Side-chain replacements in a minibinder against a DUF3870 protein

The target is a DUF3870 domain-containing protein from Sporomusaceae, or possibly one domain of it: MDRTFQEHMVLFSGYAKLPIGITANEIYKVVGIVVLVNVNTGEIVEADCTLATKLARRHIADALTGYNLNQGMEDLVHLIDRIYQGGAKKSLITTIRIIYDKYRNYREENHMHSSG

The starting design is a 75-residue minibinder: SKNKIKIPVEFSFAKFLRAFIAKFMPDSDDDDGVLVLTPGQKEKMKKFLKEFAKENGLSKKMVELMLKLIEKLFQ

Here is the predicted structure of the unmutated complex.
């Protein structure tokens, strides 16, 4: 499959930094997600994340790829909540909310297609 | 070619963070390789980036952008 630059392919990324416990050590879990979105359709066409194990990285990327952000984020959050029961769950969901907010802002700033 | 999508810094930074986790955080495997960020890691991360950049042929501009992303993690 040929990957050709297209102006409607837009990258969004987000990083969630969540504290571990209440210790004075200031220790955080950090998870990032990067998505390439066809903004004409709302489809995530490619995804990656910062989970370092091969299985977890692939599982999350596969869940994200193909999702349509124009449907809102609730179904995606529910999917992640169901299919991922590891320690990064809250971090992943927070990062998805960050990315979704960036996508909504992009649509607002680039045109008034908000009724669609 | 001119029409190909360039790899954005964000994909390279995700790869960098996974490499950092794999090298320095073997006991975090129960969290599927999540980055556990502590205050003392910034300088270690910057030092590792220079090694990572050499091994992966990263441009000077890419390294500068990734250094800024490291600073953001510690804000």
């Amino acid at each position: 499959m040929d990957r050709t630059f297209q102006e409607h392919m837009v990258l969004f990324s987000g990083y969630a930094k969540l504290p571990i416990g209440i210790t004075a050590n200031e220790i955080y879990k950090v998870v990032g997600i990067v998505v390439l979105v066809n903004v004409n359709t709302g489809e995530i066409v490619e995804a990656d994340c910062t989970l370092a194990t091969k299985l977890a990285r692939r599982h999350i990327a596969d869940a994200l790829t193909g999702y349509n952000l124009n449907q809102g984020m609730e179904d995606l959050v529910h999917l992640i909540d169901r299919i991922y029961q590891g320690g990064a769950k809250k971090s992943l969901i927070t990062t998805i909310r960050i990315i979704y907010d960036k996508y909504r802002n992009y649509r607002e700033e680039n045109h008034m297609h908000s009724s669609g | 070619s001119k029409n190909k999508i360039k790899i954005p810094v964000e994909f390279s930074f995700a790869k960098f963070l996974r490499a950092f986790i794999a090298k320095f955080m073997p006991d975090s495997d129960d969290d599927d390789g999540v980055l556990v960020l502590t205050p003392g890691q910034k300088e270690k991360m910057k030092k590792f980036l220079k090694e990572f950049a050499k091994e992966n042929g990263l441009s000077k501009k890419m390294v500068e952008l990734m250094l800024k992303l490291i600073e953001k993690l510690f804000q």

The site centres on the target's strands and adjoining loops. The binder's first helix lies across target L11, Y15, V34 and T50, with R18 forming a salt bridge to target D48. A binder loop hydrogen-bonds to target A52 and T53, then leads into a short strand that pairs with target Y28 and V30.

All structures and binding outcomes here come from computer prediction, and none is measured experimentally. Each variant is made from the working design, the best so far, and compared with it. Residues belong to the binder unless marked as the target's.

The first variant is E10T, and its predicted affinity is much lower. In the first helix, E10 rests against target L11, S13 and V34, whereas the threonine variant cannot be placed reliably. Threonine branches close to the backbone and is a poor helix former, so it may fit badly where flexible glutamate is tolerated.

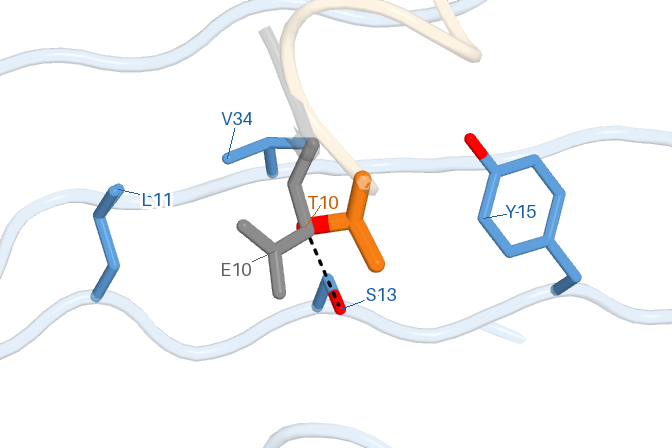
E10T beside target L11, S13, Y15 and V34, with the old side chain gray, the new one orange and target residues blue. These views use one predicted model apiece and draw its polar contacts as dashes; the text goes by what most predictions agree on, which may be fewer bonds.

K6R/E10G/D31E leaves predicted affinity about the same. R6 grazes target F5, and G10 only brushes target Y15 and V34. The loop salt bridge from D31 to target K29 gives way to a faint contact with target T53, while F11 gains target L36. Gains and losses may cancel, and the working design stays.

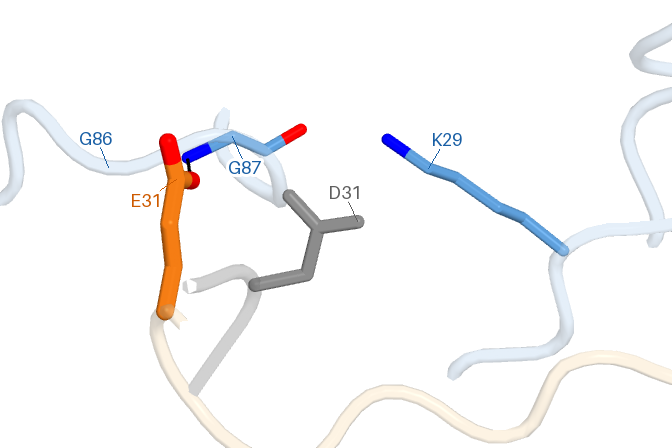
D31E with target K29, G86 and G87.

D32V is expected to be a far weaker binder. D32 makes backbone hydrogen bonds with target A52 and T53, sits against target A56 and Y84, and also hydrogen-bonds to that tyrosine. With valine, no dependable complex emerges. Its side chain cannot hydrogen-bond, and its branching may disturb the loop's shape.

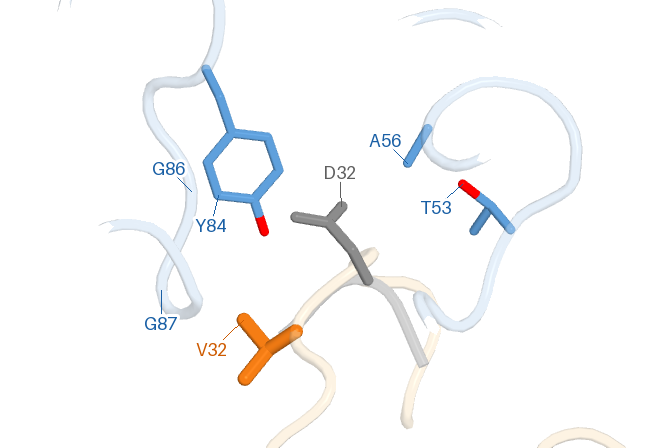
D32V among target T53, A56, Y84, G86 and G87.

With E10F, predicted affinity falls sharply. Phenylalanine keeps target S13 but loses the grip on target L11 and V34. Elsewhere, F11 leaves target L11, and binder V34 trades target V31 for target L51. The ring probably displaces the helix, so a greasy surface need not welcome a large hydrophobe.

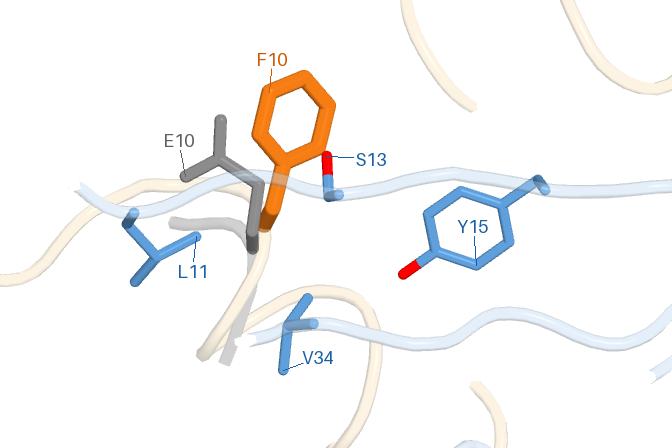
E10F near target L11, S13, Y15 and V34.

E10G/V36I/T38K is expected to be a stronger binder and becomes the working design. G10 makes only light contact with target L11, Y15 and V34, while I36 and K38 keep their predecessors' partners, target I20 and I27. Glycine may let the helix settle, and isoleucine offers more nonpolar surface, but no replacement is isolated.

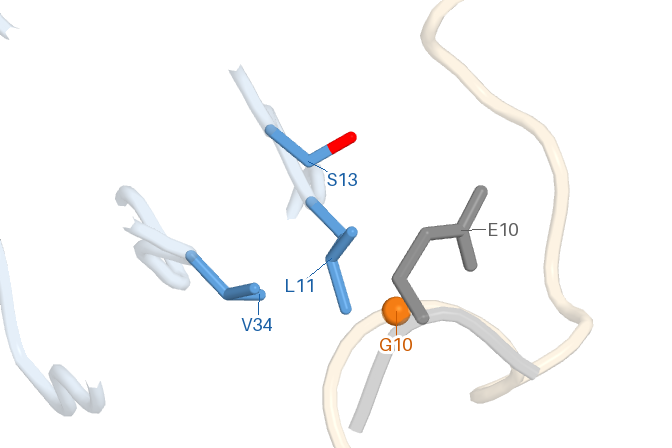
E10G with target L11, S13 and V34.

For I21M, predicted affinity is lower. Both side chains reach from the first helix to target A52, but in the variant R18 loses contact with target L51. The stiffer isoleucine may support the neighbouring packing better than flexible methionine does.

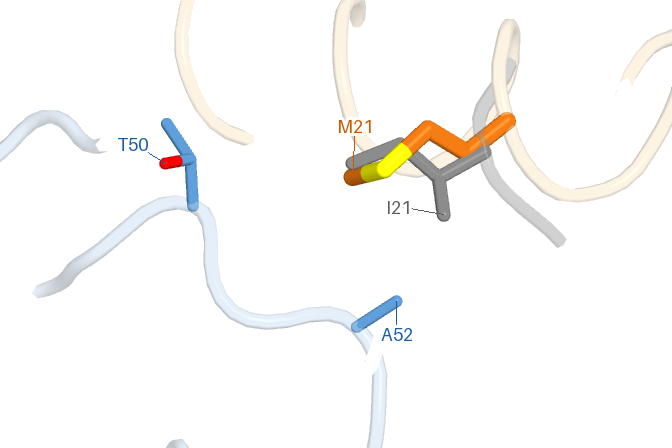
I21M next to target T50 and A52.

F13M/D31E/G33N is also expected to be a weaker binder. The contact of F13 with target Y15 fades with methionine, and position 31 remains loosely engaged. N33 lacks the backbone hydrogen bond that G33 makes to target A52, perhaps because the loop needs glycine's flexibility. Either loss could matter.

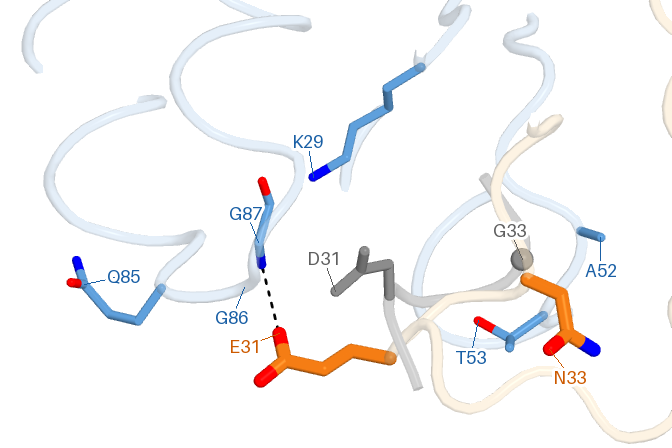
G33N and D31E with target K29, A52, T53, Q85, G86 and G87.

N3W/L35V/F74D has much lower predicted affinity, and its placement is uncertain. In the working design, N3 touches target Y106, F74 skims target K17, and L35 meets target V30 through both backbone and side chain. Shortening L35 could loosen the strand, though a bulky tryptophan or a charge replacing phenylalanine could also be responsible.

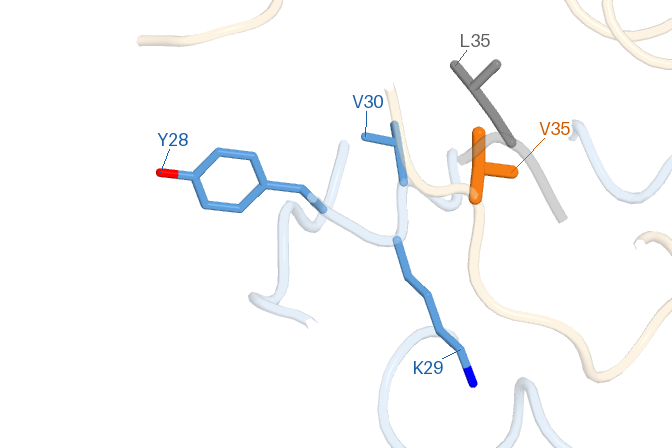
L35V, overlaid on the earlier pose, with target Y28, K29 and V30.

A14V makes no appreciable difference to predicted affinity and is not kept. Alanine sits lightly over target Y15, V34, C49 and T50, whereas valine presses against target V34, D48, C49 and T50. Closer packing may be offset by valine's weaker preference for helices.

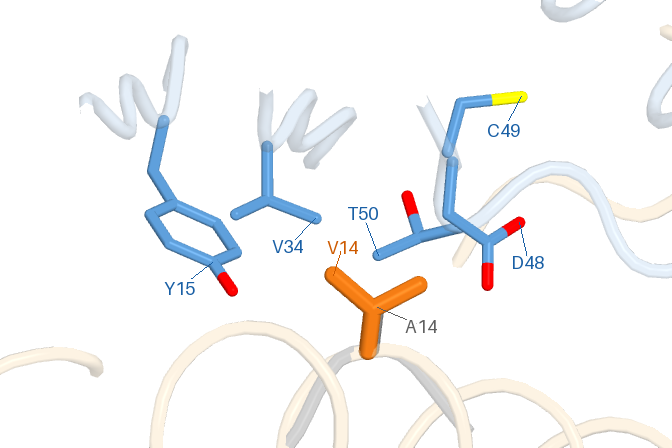
A14V facing target Y15, V34, D48, C49 and T50.

L35A is expected to be a much weaker binder and yields no trustworthy complex. Alanine could still make the backbone hydrogen bond to target V30, but it lacks most of the carbon that leucine lays against that residue. This single replacement suggests that strand pairing needs side-chain support.

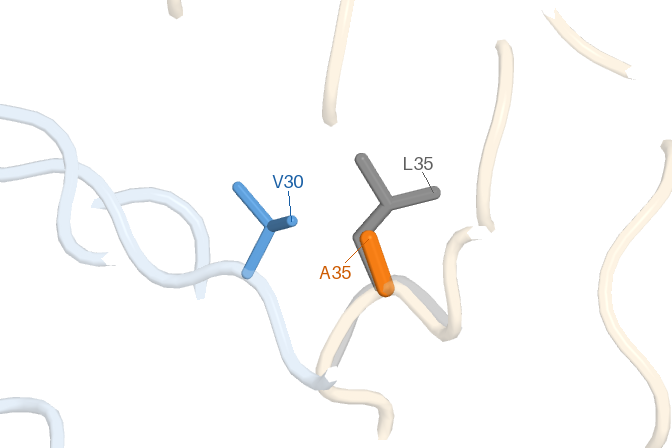
L35A opposite target V30.

With K6R alone, predicted affinity is essentially unchanged. Neither side chain holds a lasting contact with the target from this early part of the first helix, and the charge is the same. Lysine stays.

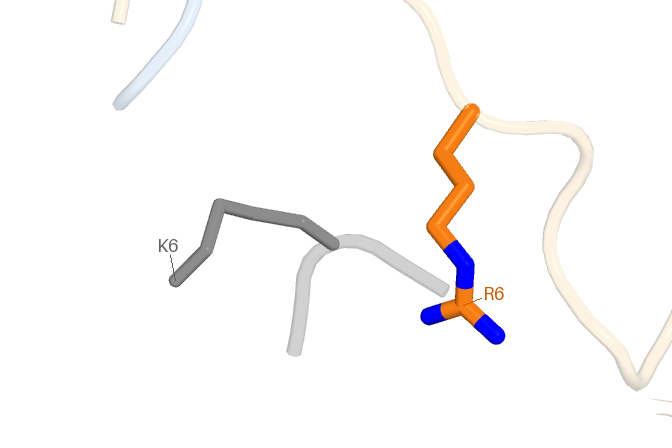
K6R, with the old binder overlaid on the new pose and no target residue near enough to draw.

F13H/I21M/L67K lowers predicted affinity greatly. H13 only skims target Y15, M21 still meets target A52, and position 67 stays off the target. In the last helix, L69 gains target Y15 and L73 gains target V30, which suggests a rearrangement. The lysine might disturb the binder's own packing, although I21M is already unfavorable alone.

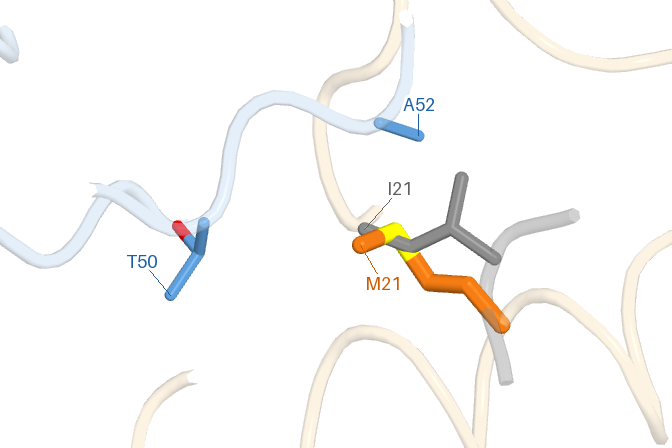
I21M with target T50 and A52.

L17F/K38I/L73W is expected to be a far weaker binder, with no settled position on the target. Beforehand, L17 lies against target Y15 and T50, K38 against target I27, and the L73 backbone hydrogen-bonds to target K17. The two aromatic rings may crowd the interface, but the effects cannot be separated.

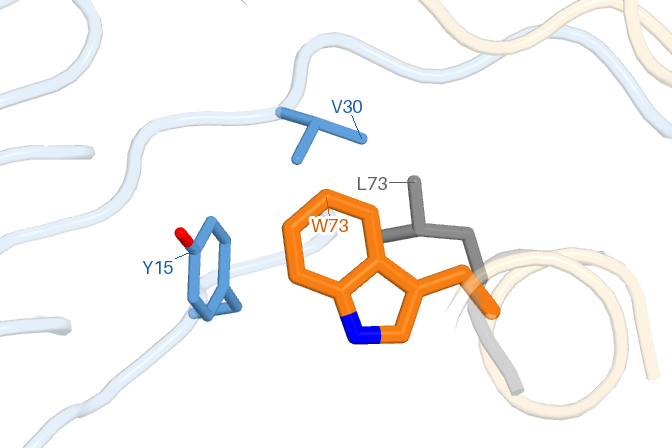
L73W, superposed on the earlier pose, with target Y15 and V30.

Predicted affinity is also much lower for K6Y/D31F/P39Y. K6 has no regular partner, D31 grazes target Y84, G87 and A88, and P39 rests on target E26. The variant gives no reliable complex to inspect. Removing a charge and a rigid proline from loops may change their shapes, though the cause is unresolved.

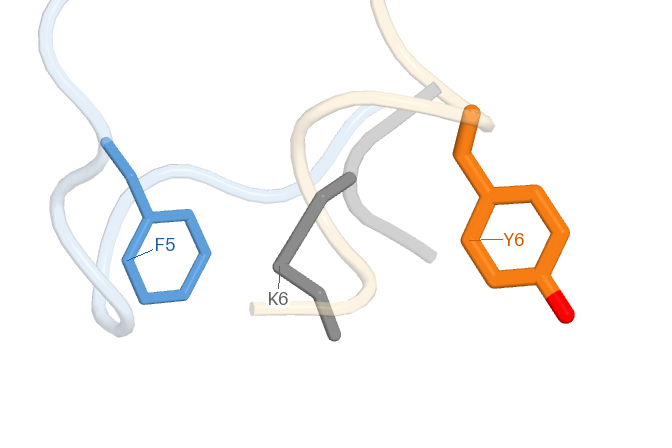
K6Y, placed on the earlier pose, with target F5.

D29M raises predicted affinity and is carried forward. Aspartate in the second helix has no persistent target contact, whereas methionine reaches target A52 and T53. Its long nonpolar chain plausibly covers their methyl groups, outweighing the contact lost between binder V34 and target V31.

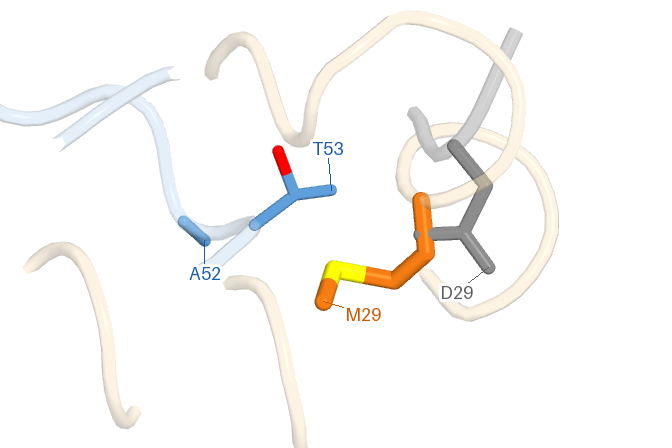
D29M beside target A52 and T53.

P8K/E43K/K50E is expected to be a stronger binder and becomes the working design. None of these positions keeps contact with the target just before or after the change. However, N3 gains a hydrogen bond to the backbone of target M9, I7 meets target L36, and V34 regains target V31. Removing proline may regularize the first helix, though the charge reversals in the third helix could contribute too.

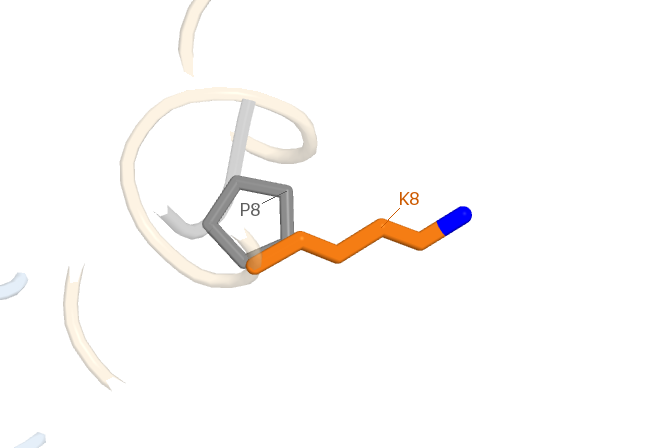
P8K, with no target residue close enough to show.

L37N has far lower predicted affinity and no convincing bound arrangement. L37 pairs its backbone with target Y28 and sets its side chain on target V30. Asparagine is similar in size but polar, so it probably suits that valine poorly.

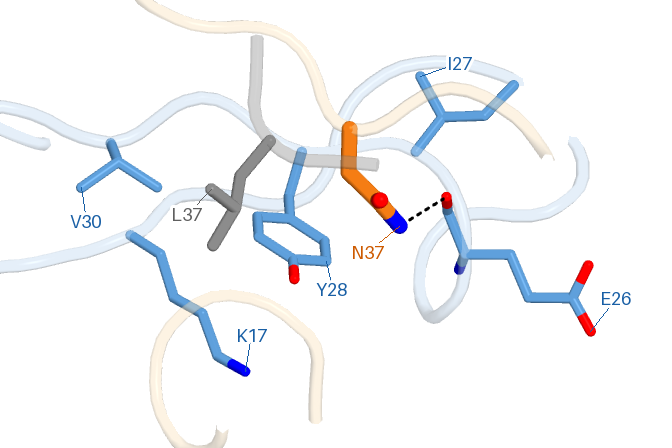
L37N among target K17, E26, I27, Y28 and V30.

K6R/L17K/K38T is expected to be a much weaker binder and cannot be positioned with confidence. K6 had brushed target L11, and K38 had touched target I27. Since R6 and T38 each occur in earlier well-placed designs, suspicion falls on L17K, which would put a charge where leucine covers target Y15 and T50. That remains an inference.

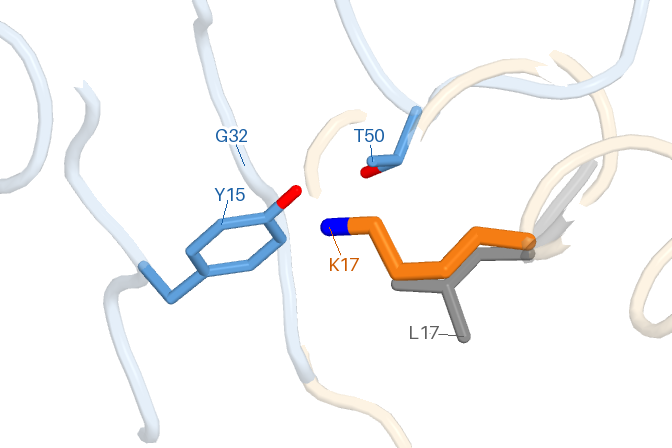
L17K, overlaid on the earlier pose, with target Y15, G32 and T50.

The best design overall carries P8K/E10G/D29M/V36I/T38K/E43K/K50E. Its interface is modelled with confidence, and its predicted affinity is far higher than that of the starting design.

Its sequence is: SKNKIKIKVGFSFAKFLRAFIAKFMPDSMDDDGVLILKPGQKKKMKKFLEEFAKENGLSKKMVELMLKLIEKLFQ

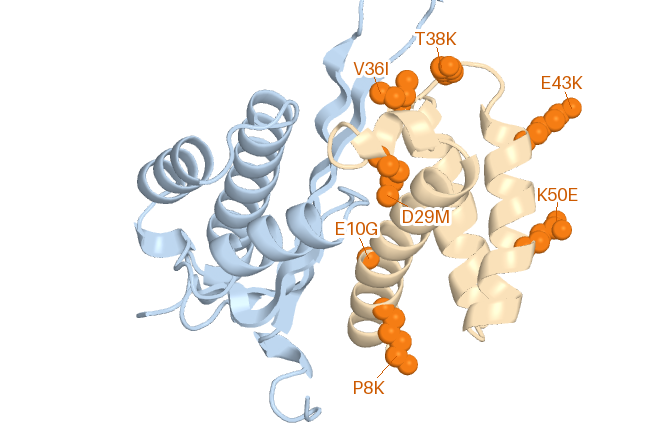
The final complex, with the target pale blue, the binder pale orange and side chains that differ from the start as orange spheres.

For this target, the predictions favor a binder strand paired with target Y28 and V30, with leucines at 35 and 37 covering that valine. They favor D32 and G33 in the preceding loop, hydrogen-bonded around target A52, with methionine at 29 and isoleucine at 21 supplying nonpolar contact there.

Along the first helix, the best model places I7 and F11 on target L11 and L36, and F13 and L17 on target Y15. R18 pairs with target D48 despite the nearby like charge of target R57. I7, F11 and R18 are never replaced, so their roles rest on modelled contacts alone. Position 10 accepts glycine or glutamate.

The predictions argue against threonine or phenylalanine at 10, valine at 32, methionine at 21, alanine at 35 and asparagine at 37. Less certainly, because the evidence comes from combined replacements, they discourage giving up F13 or G33, and putting a ring or a charge at 17.